The starting design is an antibody Fv that sits against a largely helical face of its target, subunit IIA of a bacterial fructose-subfamily PTS transporter.

Target sequence: MIGIIVTGHGSFATGITSGLKLLAGETEYYEAVDFLPEDSVEALTEKLLRAVEALSGLEGILILTDIAGGSPFNVSLKLKLTRTEAIEVIGGTNLPVLLEAYLSRAMYEGAGTPSGQHAAEKDESPDGLRKGNVAGLADAACEAGKGQLVVYVPSVDDGEDEFEE

Starting design: VH: EVQLVESGGGLVKPGGSLKLSCTASGFNFDHYGMSWVRQTPEKRLEWVAFINPDGSKKYYPDTVKGRFTISRDNAENTLYLQMSSLKSEDTAIYYCARSTALSLDYWGLGTTLTVSS VL: DIQMTQSPSSLSASLGGRVTITCKASQDIKKFVAWYQHKPGKGPRLLIHYAFMLHPGIPSRFSGSGSGRDYSFSISNLEPEDVATYYCLQLYGPWSFGAGTKLELK

Predicted starting complex, target first:
């Protein structure tokens, strides 16, 4: 299973999670981490470390953040770069990104825990786990989210005047 | 731009074999599941095979299980369908499609298989 | 296996009108439904996924709704290019399509 962490400024994480629960029901393998006005970056880092630990032993973790370049994003990138877990990080999360990521996780699960010589021969990951599946989930979720950012326009296939009639 | 191009269709006698190919471009092929779907002469759509992004999981309906094998070459951005023990009911247009958990979001134009004596 | 019962099998409607197509699943499919348009000589075109989500580039005159076993798809302000066959697909279990609905203009 791939775990999901949502994090962002204020009540972003708990707020967007309420939208997910309305659409998809109760969450599993999932942590929401708010960056509240009273939190220091160090407090946020501790919260995110606890969320990563709560999802330990999974095939990977996808961290969804509100704003690329903000503290939730930057702390999450540091976790990706310093920890042994397979971690990917998204900035600019909207509800369609979260929905796609949450509902599609099973497609990106690898074969069970690698063991023996076959896994070692195919995988250069430090812990013997395949890392690529979290990247695939992140890509698909990002594409879904971008696709839902629209201003009302006629279809690109609608070259005709809709006022004819 | 996402493009999927099927090839390898043709006329085959019952009991024969054929291999279909699908070349993908415009996206990270190894990040997506892929499927084969066929349209019968009766205009029914039938899912016939699925393969996950790294190729470790493959699924088939009972109608083709044991006769069809889906595979992928992620280095060449190519999807395959190996078909054997072909029957007249396998006559269809075969589509390659990109798969997510929520949809088959991009499709090719199809390649036609005719199984006839 | 999950059966998708699609109704009607064919429709005839006027330009500028509205049509509704339904699919009933043999069990709860948790909104894992997509809707497709198919024209001869082309690949199927995704319109709607997750019961109601509009695929990028699809006009908002296409819409979907439903939950549980019962799902609907509608086209408003019908245009000549909407002449096609429409299919539902469930993705909750082993994937299966509805039988299709052929739409023609009067």
């Amino acid at each position: 299973m791939i775990g999901i962490i949502v994090t962002g400024h204020g009540s972003f994480a708990t707020g967007i999670t309420s939208g997910l629960k309305l659409l998809a029901g109760e969450t599993e393998y999932y942590e929401a981490v708010d960056f509240l006005p009273e939190d220091s970056v160090e407090a946020l880092t501790e919260k995110l470390l606890r969320a990563v630990e709560a999802l330990s032993g999974l095939e990977g973790i996808l961290i969804l953040t509100d704003i690329a370049g903000g503290s939730p994003f930057n702390v999450s990138l540091k976790l990706k770069l310093t920890r042994t877990e397979a971690i990917e990080v998204i900035g600019g999360t909207n509800l369609p990104v979260l929905l796609e990521a949450y509902l599609s996780r099973a497609m990106y699960e690898g074969a069970g825990t690698p063991s023996g010589q076959h896994a070692a021969e195919k995988d250069e990951s430090p812990d013997g786990l395949r890392k690529g599946n979290v990247a695939g989930l992140a890509d698909a979720a990002c594409e879904a989210g971008k696709g839902q950012l629209v201003v009302y326009v006629p279809s690109v296939d609608d070259g005709e005047d809709e006022f004819e009639e | 731009e996402v493009q999927l191009v099927e090839s390898g269709g043709g006329l085959v006698k019952p009991g024969g074999s054929l291999k279909l190919s699908c070349t993908a471009s415009g996206f990270n092929f190894d990040h997506y599941g892929m499927s084969w779907v066929r349209q019968t002469p009766e205009k029914r759509l039938e899912w016939v095979a699925f393969i996950n992004p790294d190729g470790s999981k493959k699924y088939y309906p009972d109608t083709v299980k044991g006769r069809f094998t889906i595979s992928r070459d992620n280095a060449e951005n190519t999807l395959y369908l190996q078909m054997s023990s072909l029957k007249s009911e396998d006559t269809a247009i075969y589509y390659c499609a990109r798969s997510t958990a929520l949809s088959l979001d991009y499709w090719g134009l199809g390649t036609t298989l005719t199984v006839s004596s | 296996d999950i059966q998708m019962t699609q109704s009607p099998s064919s429709l005839s409607a006027s330009l500028g009108g509205r049509v509704t197509i339904t699919c009933k699943a043999s069990q709860d499919i948790k909104k894992f439904v997509a809707w497709y348009q198919h024209k001869p000589g082309k690949g199927p075109r995704l319109l709607i996924h997750y019961a109601f989500m509009l695929h990028p580039g699809i006009p908002s005159r296409f819409s979907g709704s439903g939950s549980g076993r019962d799902y609907s798809f509608s086209i408003s302000n019908l245009e000549p290019e909407d002449v096609a066959t429409y299919y539902c697909l469930q993705l909750y279990g082993p994937w299966s399509f509805g039988a299709g609905t052929k739409l023609e203009l009067k």

HC and LC mark the binder's heavy and light chains, each numbered sequentially rather than by an antibody scheme, and residues without either label are the target's. Every structure and binding outcome here is a prediction, with no experiment behind it.

CDR-H1 hydrogen-bonds to D139 and Y108, CDR-H2 covers M107 and Y108, and CDR-H3 rests on L103 and S104. CDR-L1 also meets L103, while CDR-L2 spreads across L23, L99, L103, G147 and Q148.

Q: HC A101 in CDR-H3 rests on S104, and LC F32 in CDR-L1 on L103. What is the binding outcome of HC A101P with LC F32L?

A: Predicted binding is greatly impaired. The design cannot be placed reliably, so there are no new contacts to read. Proline restricts the backbone and removes its NH, which may disturb CDR-H3, but this pair alone cannot assign blame.

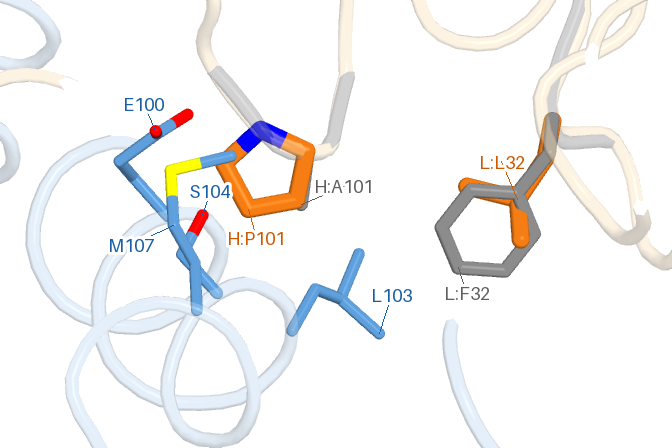
HC A101P and LC F32L laid onto the earlier pose near L103 and S104, with old side chains gray, new ones orange and target residues blue. The close-ups each come from a single predicted structure, whose polar contacts are dashed; only those that persist from model to model count as bonds in the text.

Q: HC D54 in CDR-H2 has no lasting contact, and LC F52 in CDR-L2 lies against L23. Is HC D54L with LC F52S likely to gain or lose affinity?

A: It is likely to lose affinity. HC L54 reaches N133, but LC S52 leaves L23, and in the shifted pose LC Y50 loses L103. New contacts elsewhere may not make up for this thinner hydrophobic cover.

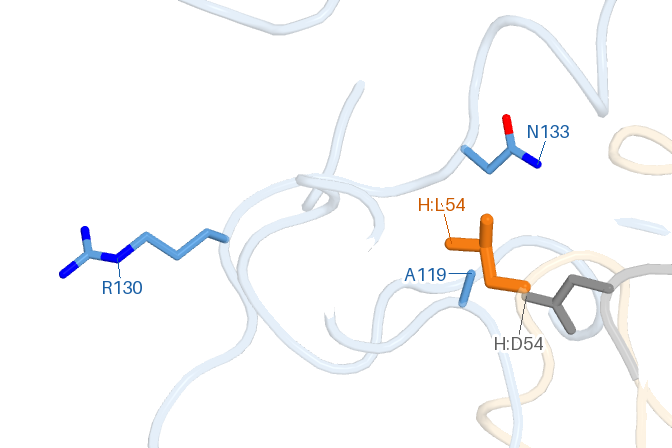
HC D54L with R130 and N133.

Q: HC A101 touches S104, while LC Y50 in CDR-L2 covers L99 and L103 and hydrogen-bonds to the L23 backbone. How does HC A101Y with LC Y50L compare with the best design so far?

A: It probably underperforms by a wide margin, and no dependable pose emerges. Tyrosine may be too large for the alanine's place, and leucine cannot make the hydrogen bond. Either could be responsible.

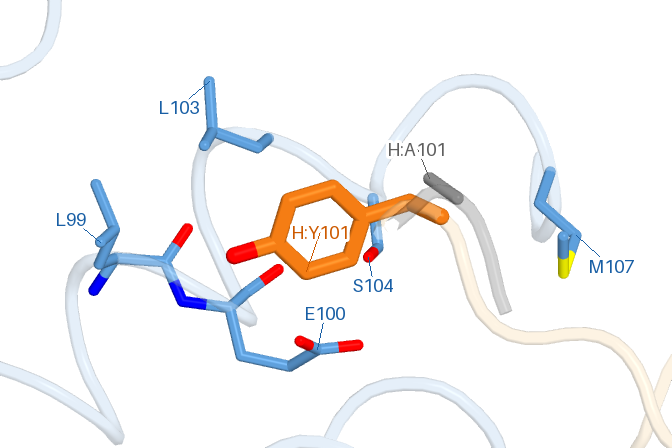
HC A101Y laid onto the earlier pose near L103, S104 and M107.

Q: LC L54 in CDR-L2 hydrogen-bonds to Q148 through its backbone. What does LC L54M do to binding?

A: Predicted binding is essentially unchanged, and the starting design stays. Methionine keeps the same bond, as one might expect when the main chain makes the contact.

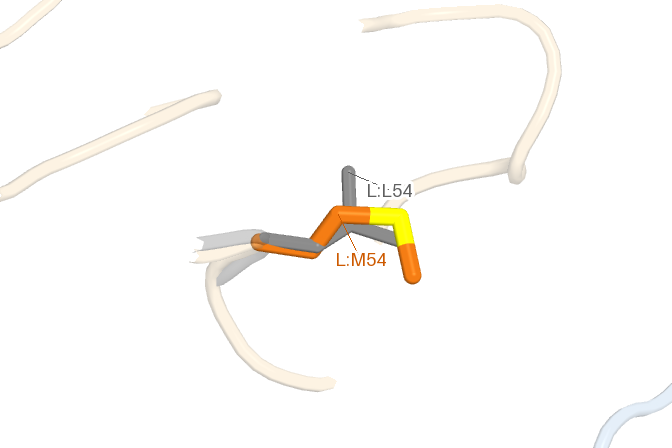
LC L54M, with the old binder laid onto the new pose and no target residue near enough to draw.

Q: LC F32 leans on L103. Should LC F32L alone gain or lose affinity?

A: It is likely to gain affinity, and it becomes the best design so far. The pose shifts and leucine holds no steady contact, so the contacts do not explain the gain. Perhaps the smaller side chain lets neighbouring loops settle. This also points to HC A101P as the trouble in the first design.

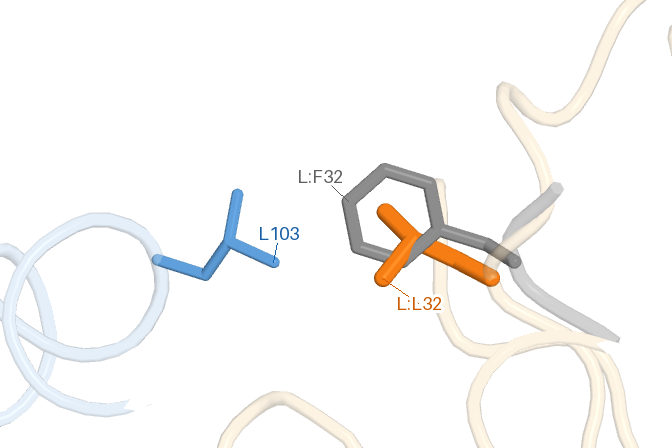
LC F32L beside L103.

Q: HC L102 in CDR-H3 also touches L103. How does HC L102W fare against the best design so far?

A: It probably underperforms. Tryptophan reaches L99, E100 and L103 and hydrogen-bonds to E100, but the pose moves and HC S56 loses A111. The large ring may win local contacts at the cost of the overall fit.

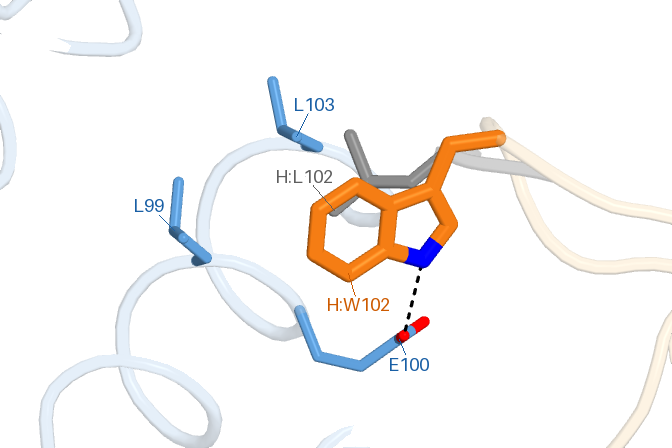
HC L102W with L99, E100 and L103.

Q: HC H31 in CDR-H1 lies against G136 and D139, hydrogen-bonds to D139, and uses its backbone to bond to Y108. What is the outcome of HC H31Y?

A: Predicted binding is impaired. Tyrosine keeps the backbone bond and adds contact with A135, but neither it nor HC N28 now hydrogen-bonds to D139. HC Y32 picks up a bond there, apparently too little compensation. The compact histidine seems better shaped to serve this carboxylate.

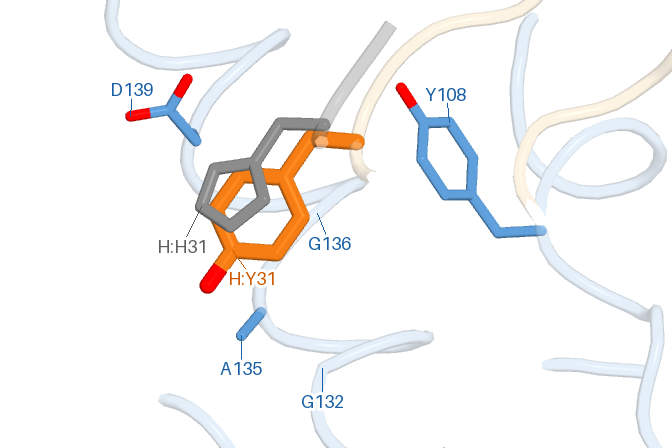
HC H31Y with Y108, A135, G136 and D139.

Q: In CDR-H1, HC Y32 rests on A140 and now hydrogen-bonds to E143, while HC G33 only grazes M107. Is HC Y32R with HC G33P likely to gain or lose affinity?

A: It is likely to gain affinity, and both mutations are carried forward. Arginine keeps A140 and forms a salt bridge with E143, while proline nestles against M107 and Y108. In the shifted pose, HC N52 also bonds to the E109 backbone. Charge pairing, nonpolar contact and a stiffer loop could each help, but their shares are unknown.

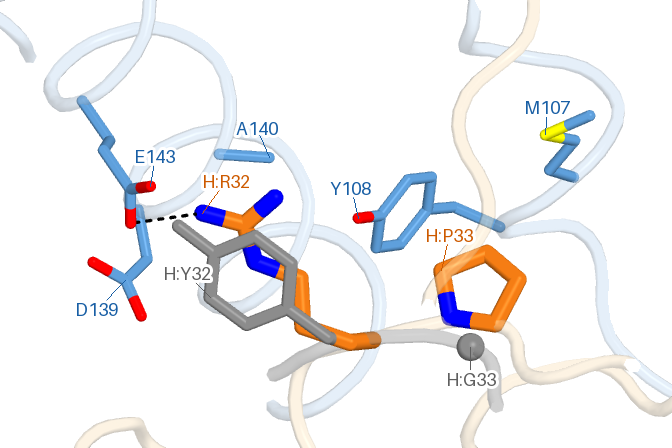
HC Y32R and HC G33P with M107, Y108, A140 and E143.

Q: HC K57 in CDR-H2 forms a salt bridge with E109, in a target loop. How does HC K57R compare?

A: It probably matches the best design so far, and lysine stays. Arginine gives up the bridge for a hydrogen bond to the G110 backbone, apparently an even trade.

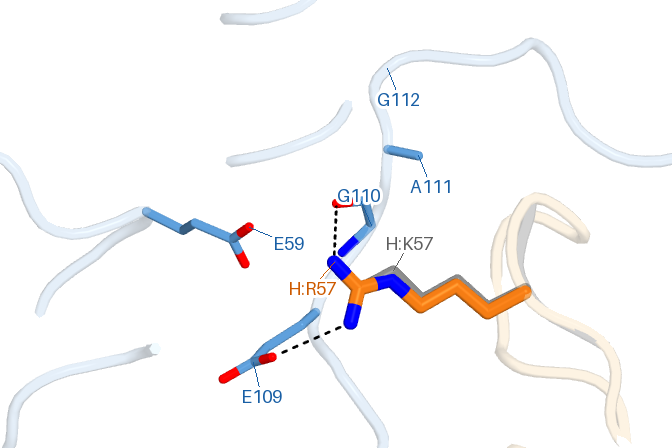
HC K57R with E109 and G110.

Q: HC P33 sits against M107 and Y108, and LC F52 against L23. What becomes of binding with HC P33N and LC F52Y?

A: Predicted binding is impaired. Asparagine keeps M107 but loses Y108, tyrosine only brushes L23, and hydrogen bonds rearrange as the pose moves. Both mutations put polar groups at largely nonpolar contacts, so either may contribute.

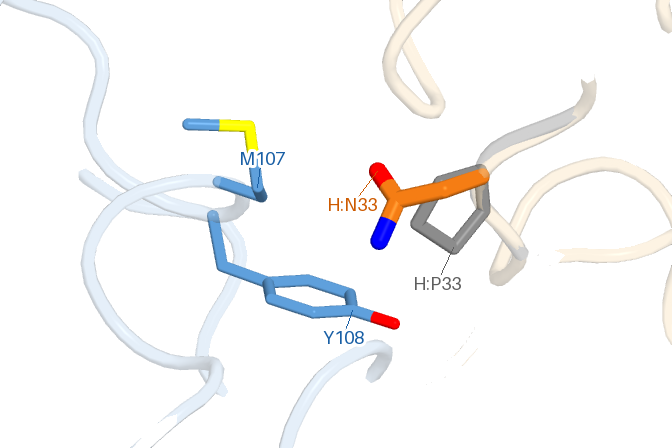
HC P33N near M107 and Y108, with the old binder laid onto the new pose.

Q: HC N28 in CDR-H1 hydrogen-bonds to D139, and LC M53 in CDR-L2 touches Q148. Would HC N28G with LC M53Y gain or lose affinity?

A: It is likely to lose a great deal. Glycine has no side chain to offer D139, tyrosine contacts L99 instead of Q148, and LC F52 comes off L23. Weakening both chains' footholds at once may explain the size of the loss.

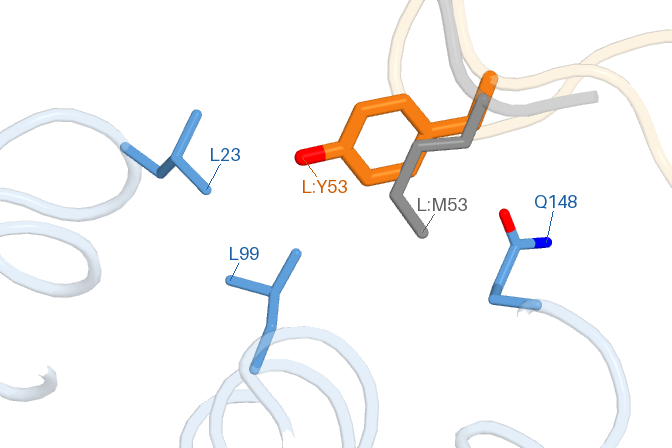
LC M53Y with L23, L99 and Q148.

Q: HC T100 in CDR-H3 only skims E100, S104 and M107. How does HC T100F measure up?

A: It probably underperforms the best design so far. The ring finds E143 and A144, but the pose shifts, HC N28 and HC H31 lose contacts with D139, and HC H31 loses its bond to Y108. The added bulk seems to unseat CDR-H1.

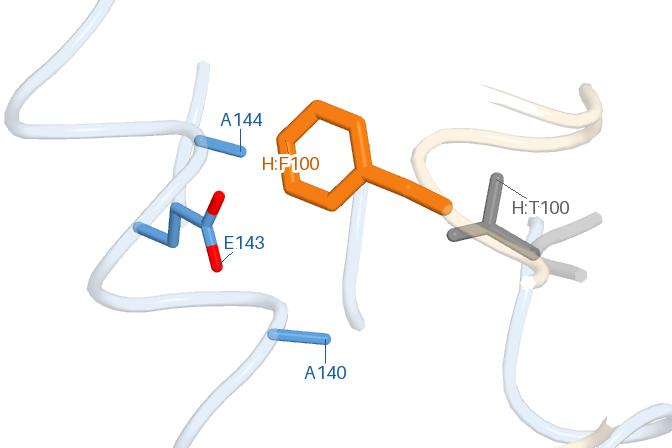
HC T100F near A140, E143 and A144, with the old binder laid onto the new pose.

Q: HC R32 touches A140 and pairs with E143, while HC P33 meets M107 and Y108. What is the outcome of HC R32L with HC P33F?

A: Predicted binding is severely impaired. Both new residues keep the nonpolar contacts, but the salt bridge goes. The pose also shifts, breaking the bonds from HC H31 to Y108 and from HC N52 to E109. The lost charge, the bulkier ring or the loss of proline's rigidity could each matter.

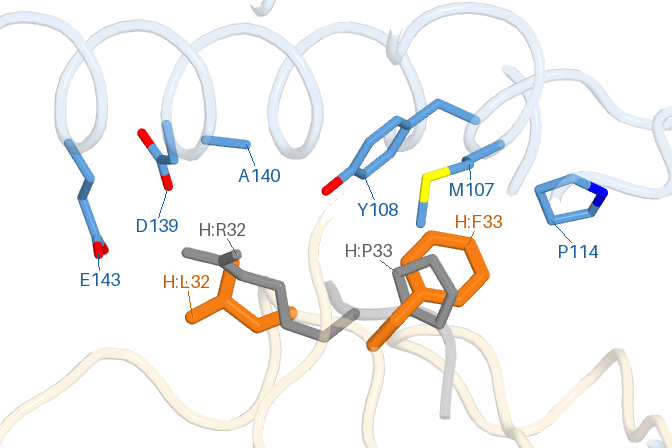
HC R32L and HC P33F with M107, Y108, A140 and E143.

Q: HC R32 has those same contacts, and LC W95 in CDR-L3 lies on M107. Is HC R32F with LC W95R likely to gain or lose affinity?

A: Likely neither; affinity probably holds, and the pair is not kept. Phenylalanine retains A140 without the salt bridge, and the new arginine scarcely reaches M107. Unless the mutations offset each other, neither lost contact is essential, which casts more suspicion on HC P33F in the previous design.

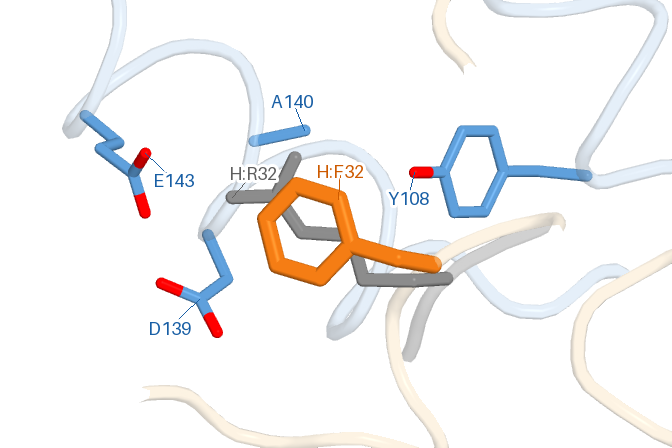
HC R32F with D139, A140 and E143.

Q: In CDR-H3, HC S99 makes no lasting contact and HC L102 touches L103. How does HC S99V with HC L102S compare?

A: It probably outperforms the best design so far and takes its place. Valine meets M107, serine has no steady contact, and the backbone bond of HC A101 moves from S104 to E100. HC A101 and LC W95 both leave M107. Valine may suit that methionine while a smaller HC 102 eases crowding, consistent with the tryptophan result, but neither mutation is tested alone.

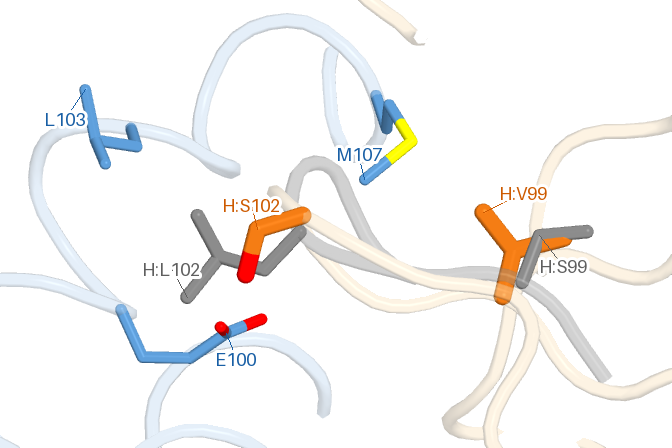
HC S99V and HC L102S with E100, L103 and M107.

Q: HC R98, at the base of CDR-H3, forms a salt bridge with E143. What does HC R98S do to binding?

A: Predicted binding is impaired. Serine makes no lasting contact, and HC R32 also loses both A140 and E143. The arginine at HC 98 therefore seems to support its neighbour as well as pairing with the glutamate.

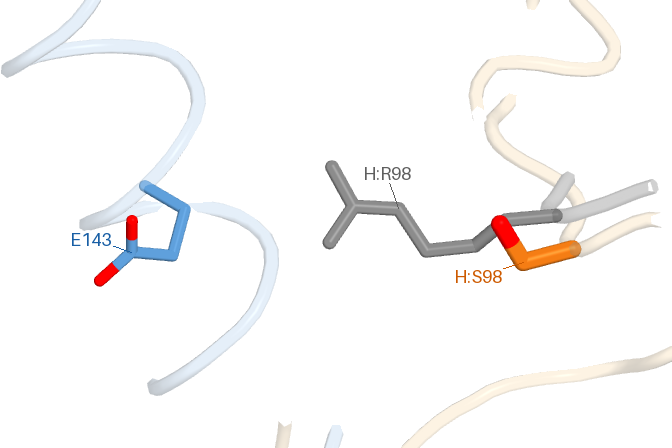
HC R98S beside E143.

The best design overall carries LC F32L with HC Y32R, G33P, S99V and L102S. It is predicted to bind far better than the start, with a confidently modelled interface.

Final design: VH: EVQLVESGGGLVKPGGSLKLSCTASGFNFDHRPMSWVRQTPEKRLEWVAFINPDGSKKYYPDTVKGRFTISRDNAENTLYLQMSSLKSEDTAIYYCARVTASSLDYWGLGTTLTVSS VL: DIQMTQSPSSLSASLGGRVTITCKASQDIKKLVAWYQHKPGKGPRLLIHYAFMLHPGIPSRFSGSGSGRDYSFSISNLEPEDVATYYCLQLYGPWSFGAGTKLELK

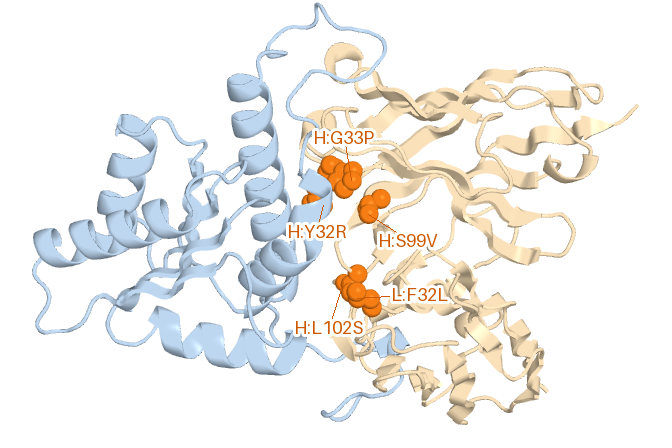
The final complex, with the target pale blue, the binder pale orange and side chains that differ from the start shown as orange spheres.

What does this target want from a binder? At its acidic patch, the predictions favor compact hydrogen-bond donors for D139, as at HC N28 and HC H31, and positive charge for E143, most clearly at HC R98. Arginine at HC 32 fits too, though an aromatic residue there may serve.

Around M107 and Y108, they favor modest nonpolar side chains such as HC P33 and HC V99, alongside HC F50 and HC P53, with polar CDR-H2 residues addressing the loop from E109 to S115. Over L23, L99 and L103, they favor keeping LC Y50 and LC F52, although the evidence comes from paired mutations. The conservative swaps at LC 54 and HC 57 make little difference.

Near L103 and S104, the favored designs keep HC A101 and carry smaller residues at LC 32 and HC 102. The changes to avoid are large rings at HC 100 to 102, proline at HC 101, and any that pull CDR-H1 off D139 and Y108. On this surface, an extra local contact is seldom predicted to repay the disturbance of those already in place.